# Nanobody variants against a DUF4429 domain-containing protein

The target is a DUF4429 domain-containing protein from Ignavibacteriota.

Target sequence: MLYSIPFSFPETYGGLAETDGIARFDGEHLTLEFQVRDSVFGVVKSEVKEITLPVEEIATVHYKRGRFSGRLSIRSHKIVQEIPVQKGGEFILSFKRRHRDEGEEFASILQLRVSEAKLRRLEGE

Starting nanobody, numbered sequentially along the chain: QVQLVESGGGLVQAGGSLRLSCAASGFTNNNYLVAWYRQAPGKEREWVAAILWATGTTKYADSVKGRFTISRDNAKNTVYLQMNSLKPEDTAVYYCYVLASNHYWGQGTQVTVSA

All structures here are computer models, and the binding effects are predicted from them rather than measured.

## 1. Binder position 33

The change is L to M at position 33 in CDR1, where leucine rests against target D38 and F41. Per the model, it probably leaves recognition of the target intact. Methionine keeps both partners and reaches target L16, while binder A35 loses L16 and binder N102 loses its hydrogen bond to target K49. One flexible hydrophobic side chain seems to substitute for another, and the starting design remains the incumbent.

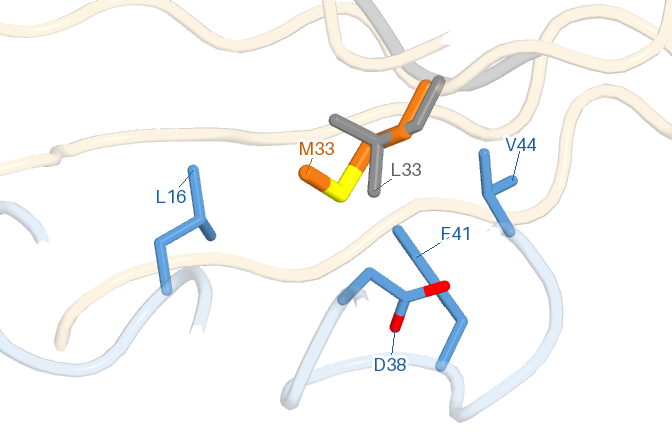
L to M at position 33 near target L16, D38, F41 and V44, with the old side chain gray, the new one orange and target residues blue. Each close-up shows one of several predicted models, with close polar atoms joined by dashes; the description keeps to bonds found in a majority of the models.

## 2. Binder positions 51, 52 and 102

This variant combines I to Q at position 51, L to V at 52 and N to Y at 102. In CDR2, I51 grazes target F41 and L52 lies against it; in CDR3, N102 hydrogen-bonds to target K49. Carrying these changes, the binder is predicted to bind far worse than the incumbent. No reliable placement emerges. Shortening L52 may uncover F41, but the changes cannot be judged separately.

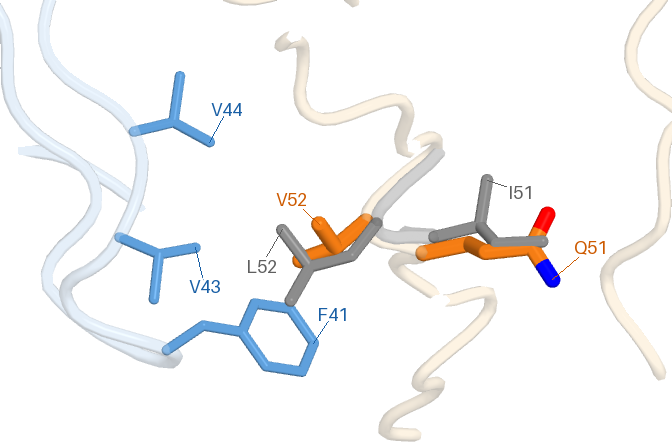
L to V at position 52 and I to Q at 51, with target F41, V43 and V44.

## 3. Binder position 101

The change is S to N at position 101 in CDR3. Serine sits against target E47, and their backbones share a hydrogen bond. The variant is expected to keep its affinity. Asparagine preserves both interactions, plausibly because a main-chain bond asks little of the side chain. The incumbent stays.

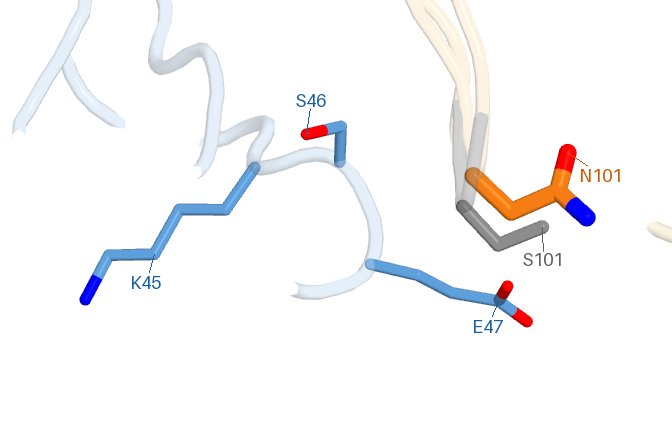
S to N at position 101, with target K45, S46 and E47.

## 4. Binder positions 54, 57 and 58

The changes, all in CDR2, are A to S at position 54, T to S at 57 and T to P at 58. A54 has no lasting target contact, T57 leans on target F41, and T58 only brushes it. Predicted affinity for the target: improved.

S54 stays clear of the target, S57 and P58 touch F41 lightly, and binder L33 gains contact with target V44. These contacts do little to explain the gain. Proline may stiffen the backbone, but no change is tested alone. All three carry forward in the new incumbent.

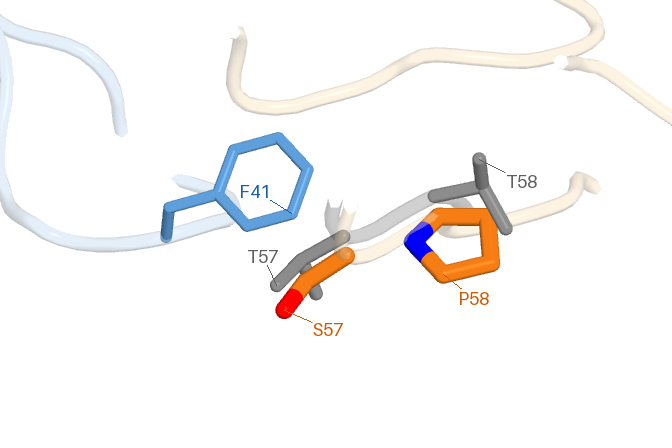
T to S at position 57 and T to P at 58, with target F41.

## 5. Binder positions 50, 57 and 59

This variant has A to L at position 50, S to Y at 57 and K to W at 59. A50 contacts target F41, S57 skims it, and K59 lies along target V40 and F41. Per the model, the combination probably impairs recognition of the target severely. The binder finds no convincing position. Three larger side chains may overfill the space around F41.

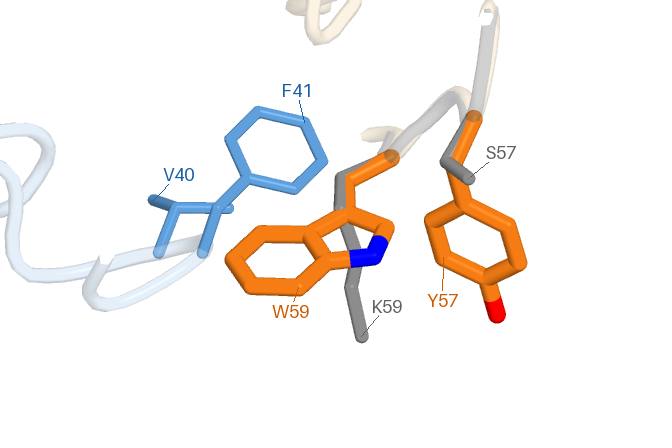
K to W at position 59 and S to Y at 57, laid onto the earlier design's pose, with target V40 and F41.

## 6. Binder position 30

The change is N to D at position 30, a CDR1 site with no persistent target contact. Carrying it, the binder is essentially unchanged in predicted binding. Aspartate also stays off the target, so its charge presumably has no partner to attract or repel. The incumbent keeps N30.

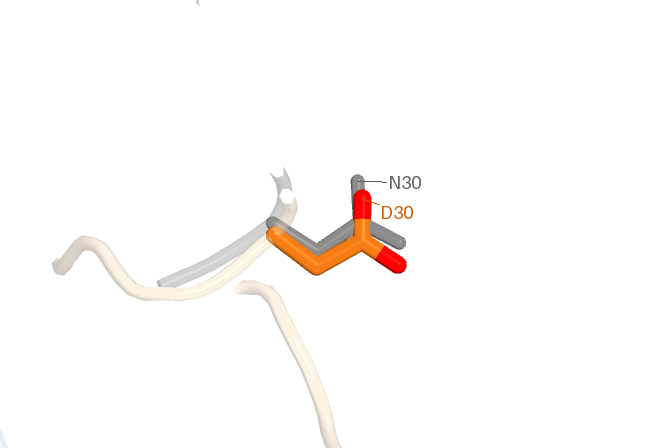
N to D at position 30, with no target residue close enough to be drawn.

## 7. Binder positions 31, 50 and 101

The changes are N to Y at position 31, A to S at 50 and S to L at 101. N31 grazes target V43 and V44, A50 meets target F41, and S101 pairs with the backbone of target E47. The variant is predicted to lose much of its affinity. Its docking is too uncertain to give contacts. A hydroxyl beside F41 could be unfavorable, as could the added bulk at either other site.

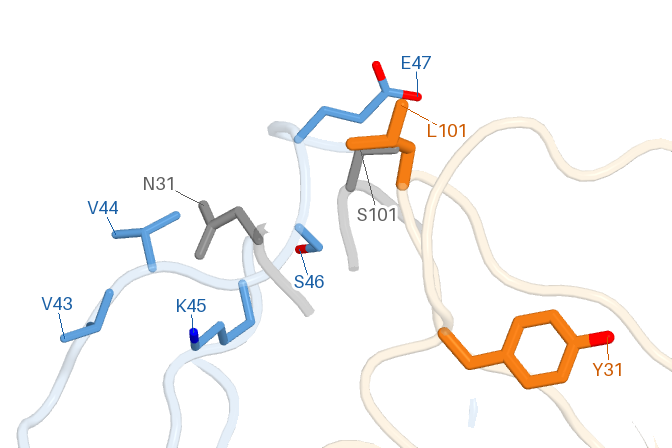
S to L at position 101 and N to Y at 31, with target V43, V44, K45, S46 and E47.

## 8. Binder positions 50, 101 and 103

This variant combines A to N at position 50, S to P at 101 and H to M at 103. A50 touches target F41, S101 bonds to the backbone of target E47, and H103 in CDR3 rests on target Y13 and hydrogen-bonds to it. Predicted affinity for the target: sharply worsened.

No dependable complex results. Each change is a possible cause: asparagine puts a polar group beside F41, proline removes a backbone NH and restricts the loop, and methionine is a poor hydrogen-bond partner for Y13.

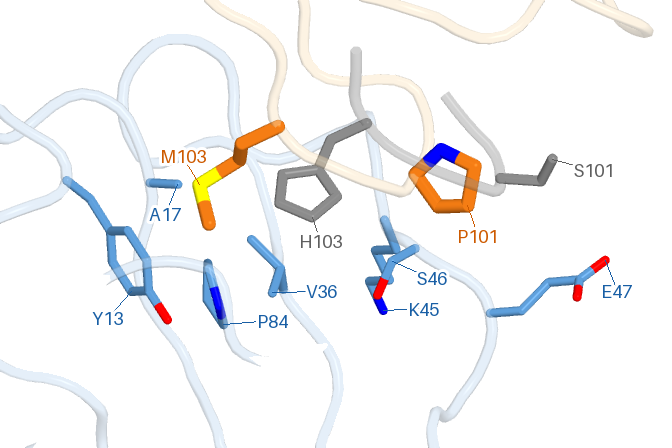
H to M at position 103 and S to P at 101, with target Y13, A17, V36, K45, S46, E47 and P84.

## 9. Binder position 102

The change is N to Q at position 102, where asparagine hydrogen-bonds to target K49. Per the model, it probably leaves recognition of the target as it was. The longer amide bonds to target E47 instead, apparently an even trade. The incumbent keeps N102.

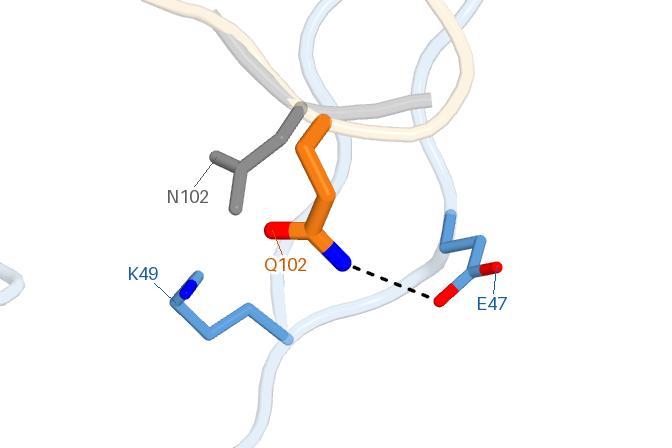
N to Q at position 102, with target E47 and K49.

## 10. Binder position 100

The change is A to Y at position 100 in CDR3. In the incumbent, alanine has only glancing contact with target V44, K45 and S46. Carrying tyrosine, the binder is expected to bind about as well. The contacts remain light, and binder N102 loses its bond to target K49. The ring seems to find room but no pocket, and it is not kept.

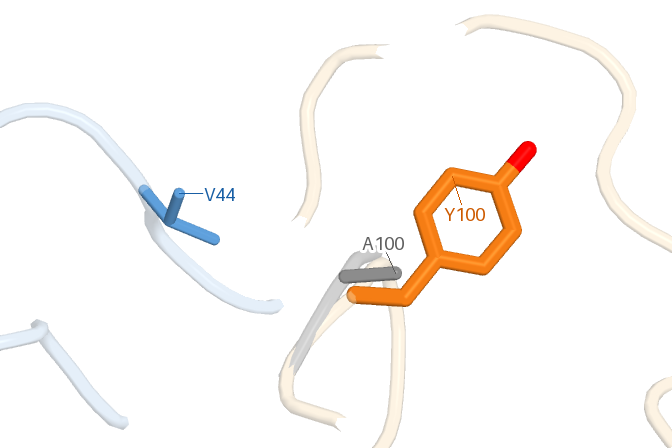
A to Y at position 100, with target V44.

## 11. Binder positions 33, 57 and 103

The changes are L to R at position 33, S to L at 57 and H to I at 103. L33 contacts target D38, F41 and V44, S57 brushes F41, and H103 touches and hydrogen-bonds to target Y13. The variant loses affinity in the prediction.

R33 forms a salt bridge with D38 and a hydrogen bond to the backbone of target L16, keeping F41 but losing V44. L57 settles against F41, and binder K59 bonds to the backbone of target V40. I103 gives up Y13 for target V36, while binder W47 loses V40 and binder Y97 loses L16. The new polar bonds apparently do not repay the lost packing and Y13 bond, though no single change can be blamed.

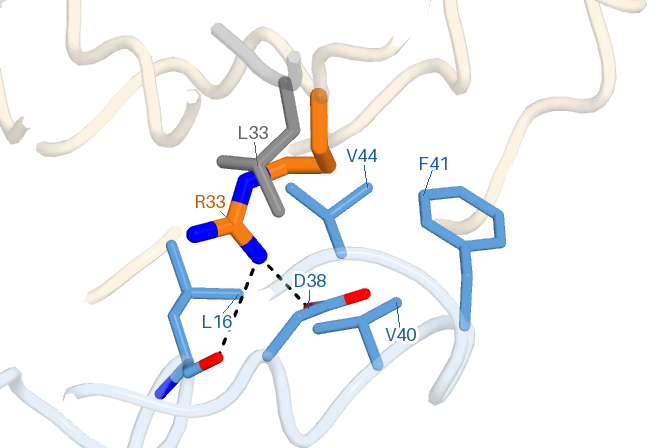
L to R at position 33, with target L16, D38, V40, F41 and V44.

## 12. Binder position 59

The change is K to R at position 59, where lysine lies along target V40 and F41. Predicted affinity for the target: maintained. Arginine touches the same residues, probably because it offers a similarly long, flexible stem. The incumbent keeps K59.

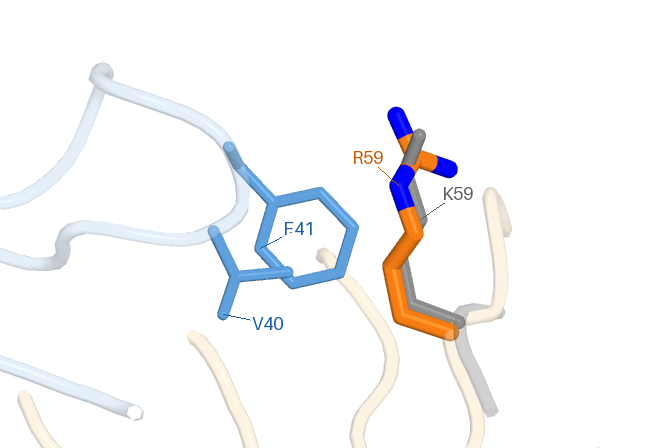
K to R at position 59, with target V40 and F41.

## 13. Binder position 99

The change is L to N at position 99 in CDR3, where leucine nestles against target V36, D38 and V44. Per the model, it probably impairs recognition of the target severely. The binder can no longer be placed with confidence. Asparagine is close to leucine in size but polar, so this lone change suggests that hydrophobic contact with the valines anchors the interface.

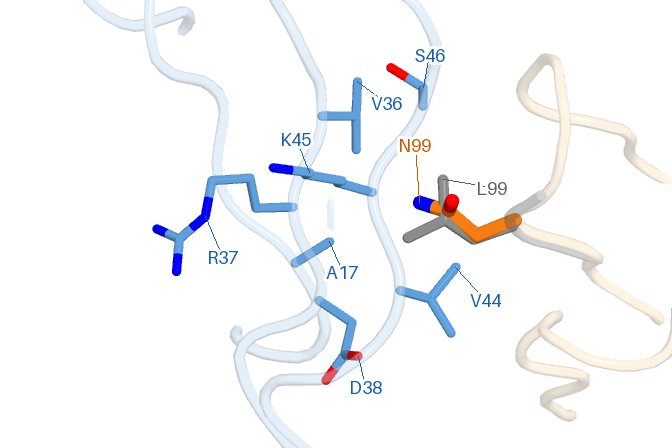
L to N at position 99, laid onto the earlier design's pose, with target A17, V36, R37, D38, V44, K45 and S46.

## 14. Binder position 101

S to N at position 101 returns, now alongside the CDR2 changes of variant 4. Serine still touches target E47 and bonds to its backbone. Carrying asparagine, the binder is level with the incumbent in predicted binding. Both interactions persist, again suggesting that the main chain does the work. S101 stays.

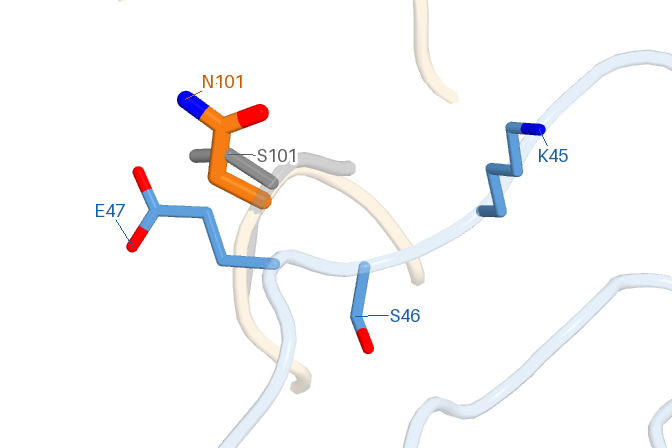
S to N at position 101, beside target K45, S46 and E47.

## 15. Binder positions 50, 51 and 102

This variant has A to F at position 50, I to F at 51 and N to E at 102. A50 sits against target F41, I51 skims it, and N102 hydrogen-bonds to target K49. The variant is expected to lose affinity by a wide margin. No trustworthy arrangement appears. A ring at position 50 may compete for the space F41 occupies, although the other changes could contribute.

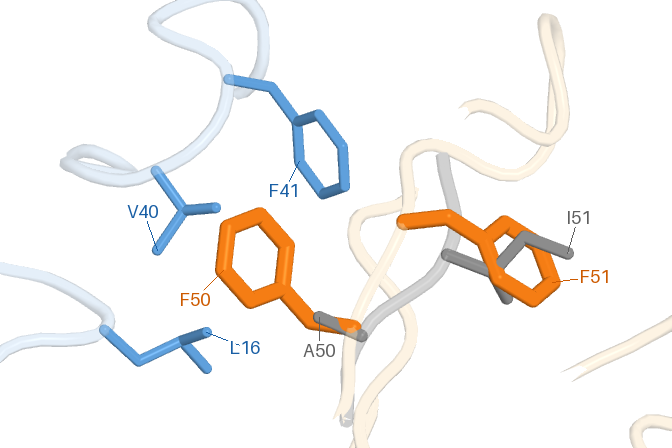
A to F at position 50 and I to F at 51, laid onto the earlier design's pose, with target L16, V40 and F41.

## 16. Binder position 33

The change is L to F at position 33, where leucine touches target D38, F41 and V44. Predicted affinity for the target: worsened.

Phenylalanine keeps those partners and adds target L16, and binder L99 gains target R37. However, binder W47 loses target V40 and binder Y97 loses L16, as in variant 11. Since methionine is tolerated here, the broad, rigid ring may be wedging neighboring contacts apart. L33 stays.

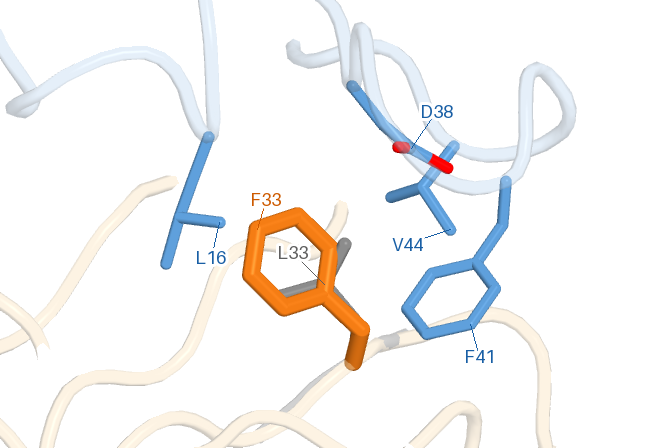
L to F at position 33, with target L16, D38, F41 and V44.

## 17. Binder position 101

The change is S to D at position 101, where serine rests on target E47 and pairs with its backbone. Per the model, it probably leaves recognition of the target intact. Aspartate retains both interactions while placing a negative charge near that of E47. Solvent may soften the repulsion. The incumbent is unchanged.

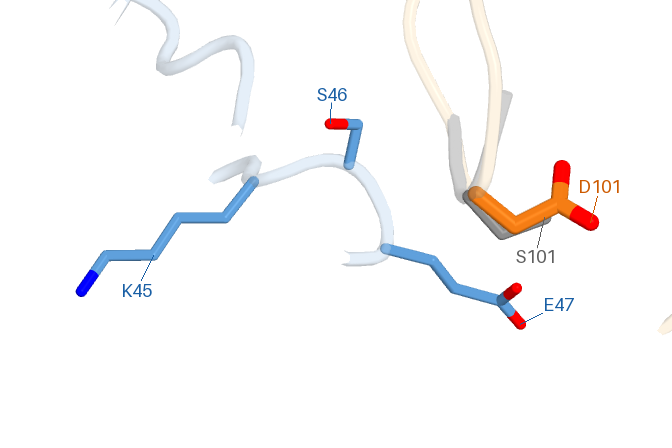
S to D at position 101, with target K45, S46 and E47.

## 18. Binder position 103

The change is H to E at position 103, where histidine lies against target Y13 and hydrogen-bonds to it. Carrying glutamate, the binder is greatly improved in predicted binding.

E103 keeps both interactions with Y13, adds contact with target V36 and forms a salt bridge with target K49, which loses its hydrogen bond to binder N102. The likely advantage is that glutamate pairs with the lysine's charge without giving up Y13, whereas isoleucine in variant 11 reaches V36 but leaves Y13 behind. This variant becomes the incumbent.

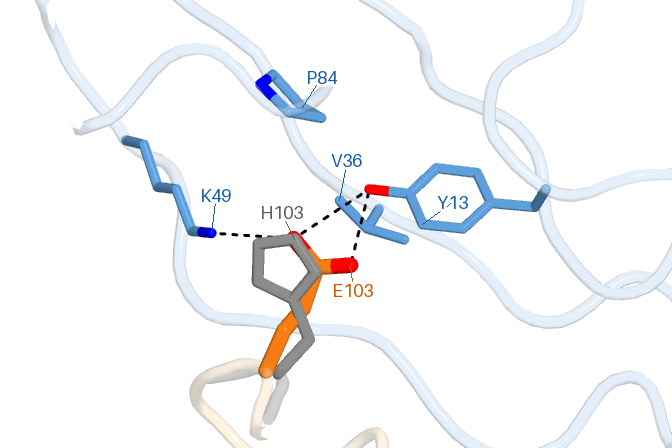
H to E at position 103, with target Y13, V36, K49 and P84.

## 19. Binder positions 31, 52 and 97

The changes are N to V at position 31, L to P at 52 and Y to W at 97. N31 grazes target V43 and V44, L52 covers target F41 and V43, and Y97 in CDR3 contacts target Y13 and L16. The variant is predicted to lose affinity heavily. The model reaches no reliable complex. Proline may distort CDR2 and tryptophan may crowd Y13, but their effects cannot be separated.

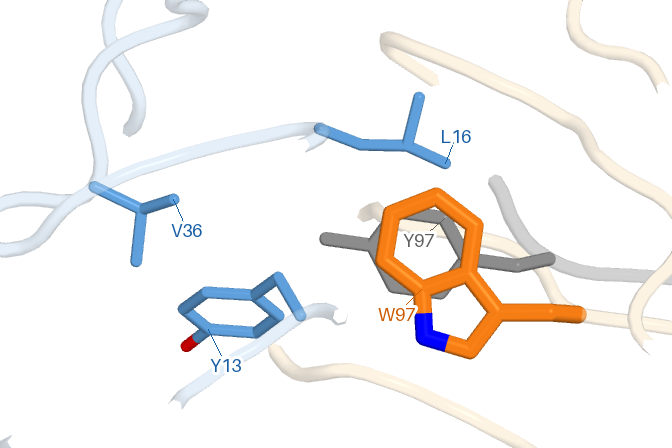
Y to W at position 97, with target Y13, L16 and V36.

## The final design

The best design overall is variant 18, which carries A to S at position 54, T to S at 57, T to P at 58 and H to E at 103. It is predicted to bind far better than the start, with moderate confidence in the modelled interface.

Final sequence: QVQLVESGGGLVQAGGSLRLSCAASGFTNNNYLVAWYRQAPGKEREWVAAILWSTGSPKYADSVKGRFTISRDNAKNTVYLQMNSLKPEDTAVYYCYVLASNEYWGQGTQVTVSA

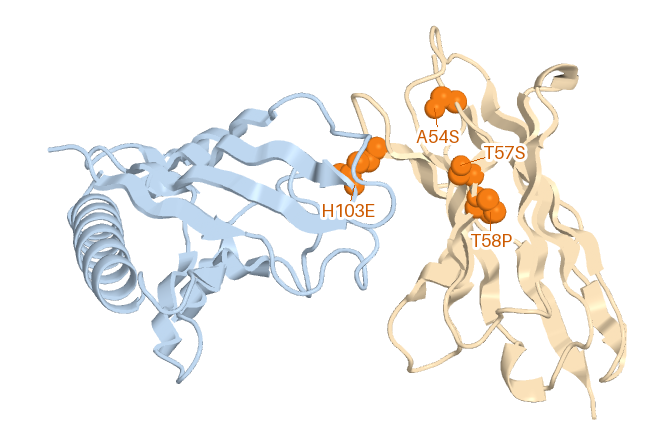
The whole final complex, with the target pale blue, the binder pale orange and the side chains that differ from the start as orange spheres.

## What this target wants from a binder

The predictions favor a close-fitting hydrophobic surface with a well-placed negative charge. Glutamate at binder position 103 gives the clearest gain, engaging target Y13, V36 and K49 together. Leucine suits position 99, against target V36 and V44, and leucine or methionine suits position 33.

Target F41 is surrounded by binder L33, A50, L52 and K59, with arginine also accepted at 59. The models favor S54, S57 and P58 as a set. Keeping A50 and L52 looks prudent, though their replacements fail only in combination with other changes. Target Y13 and L16 meet binder Y37 and Y97, while binder A35 and W47 also touch L16. Framework residues Y37 and W47 bond to the backbone of target Y13 and G14, respectively; neither is varied here.

Binder position 101 pairs with the backbone of target E47 and accepts serine, asparagine or aspartate. Positions 30, 100 and 102 tolerate the single changes tried, without benefit. The predictions argue against a polar residue at 99, a bulky ring at 33 and several large side chains at once around F41. They also disfavor new contacts that come at the expense of existing packing on target Y13, L16 and V40.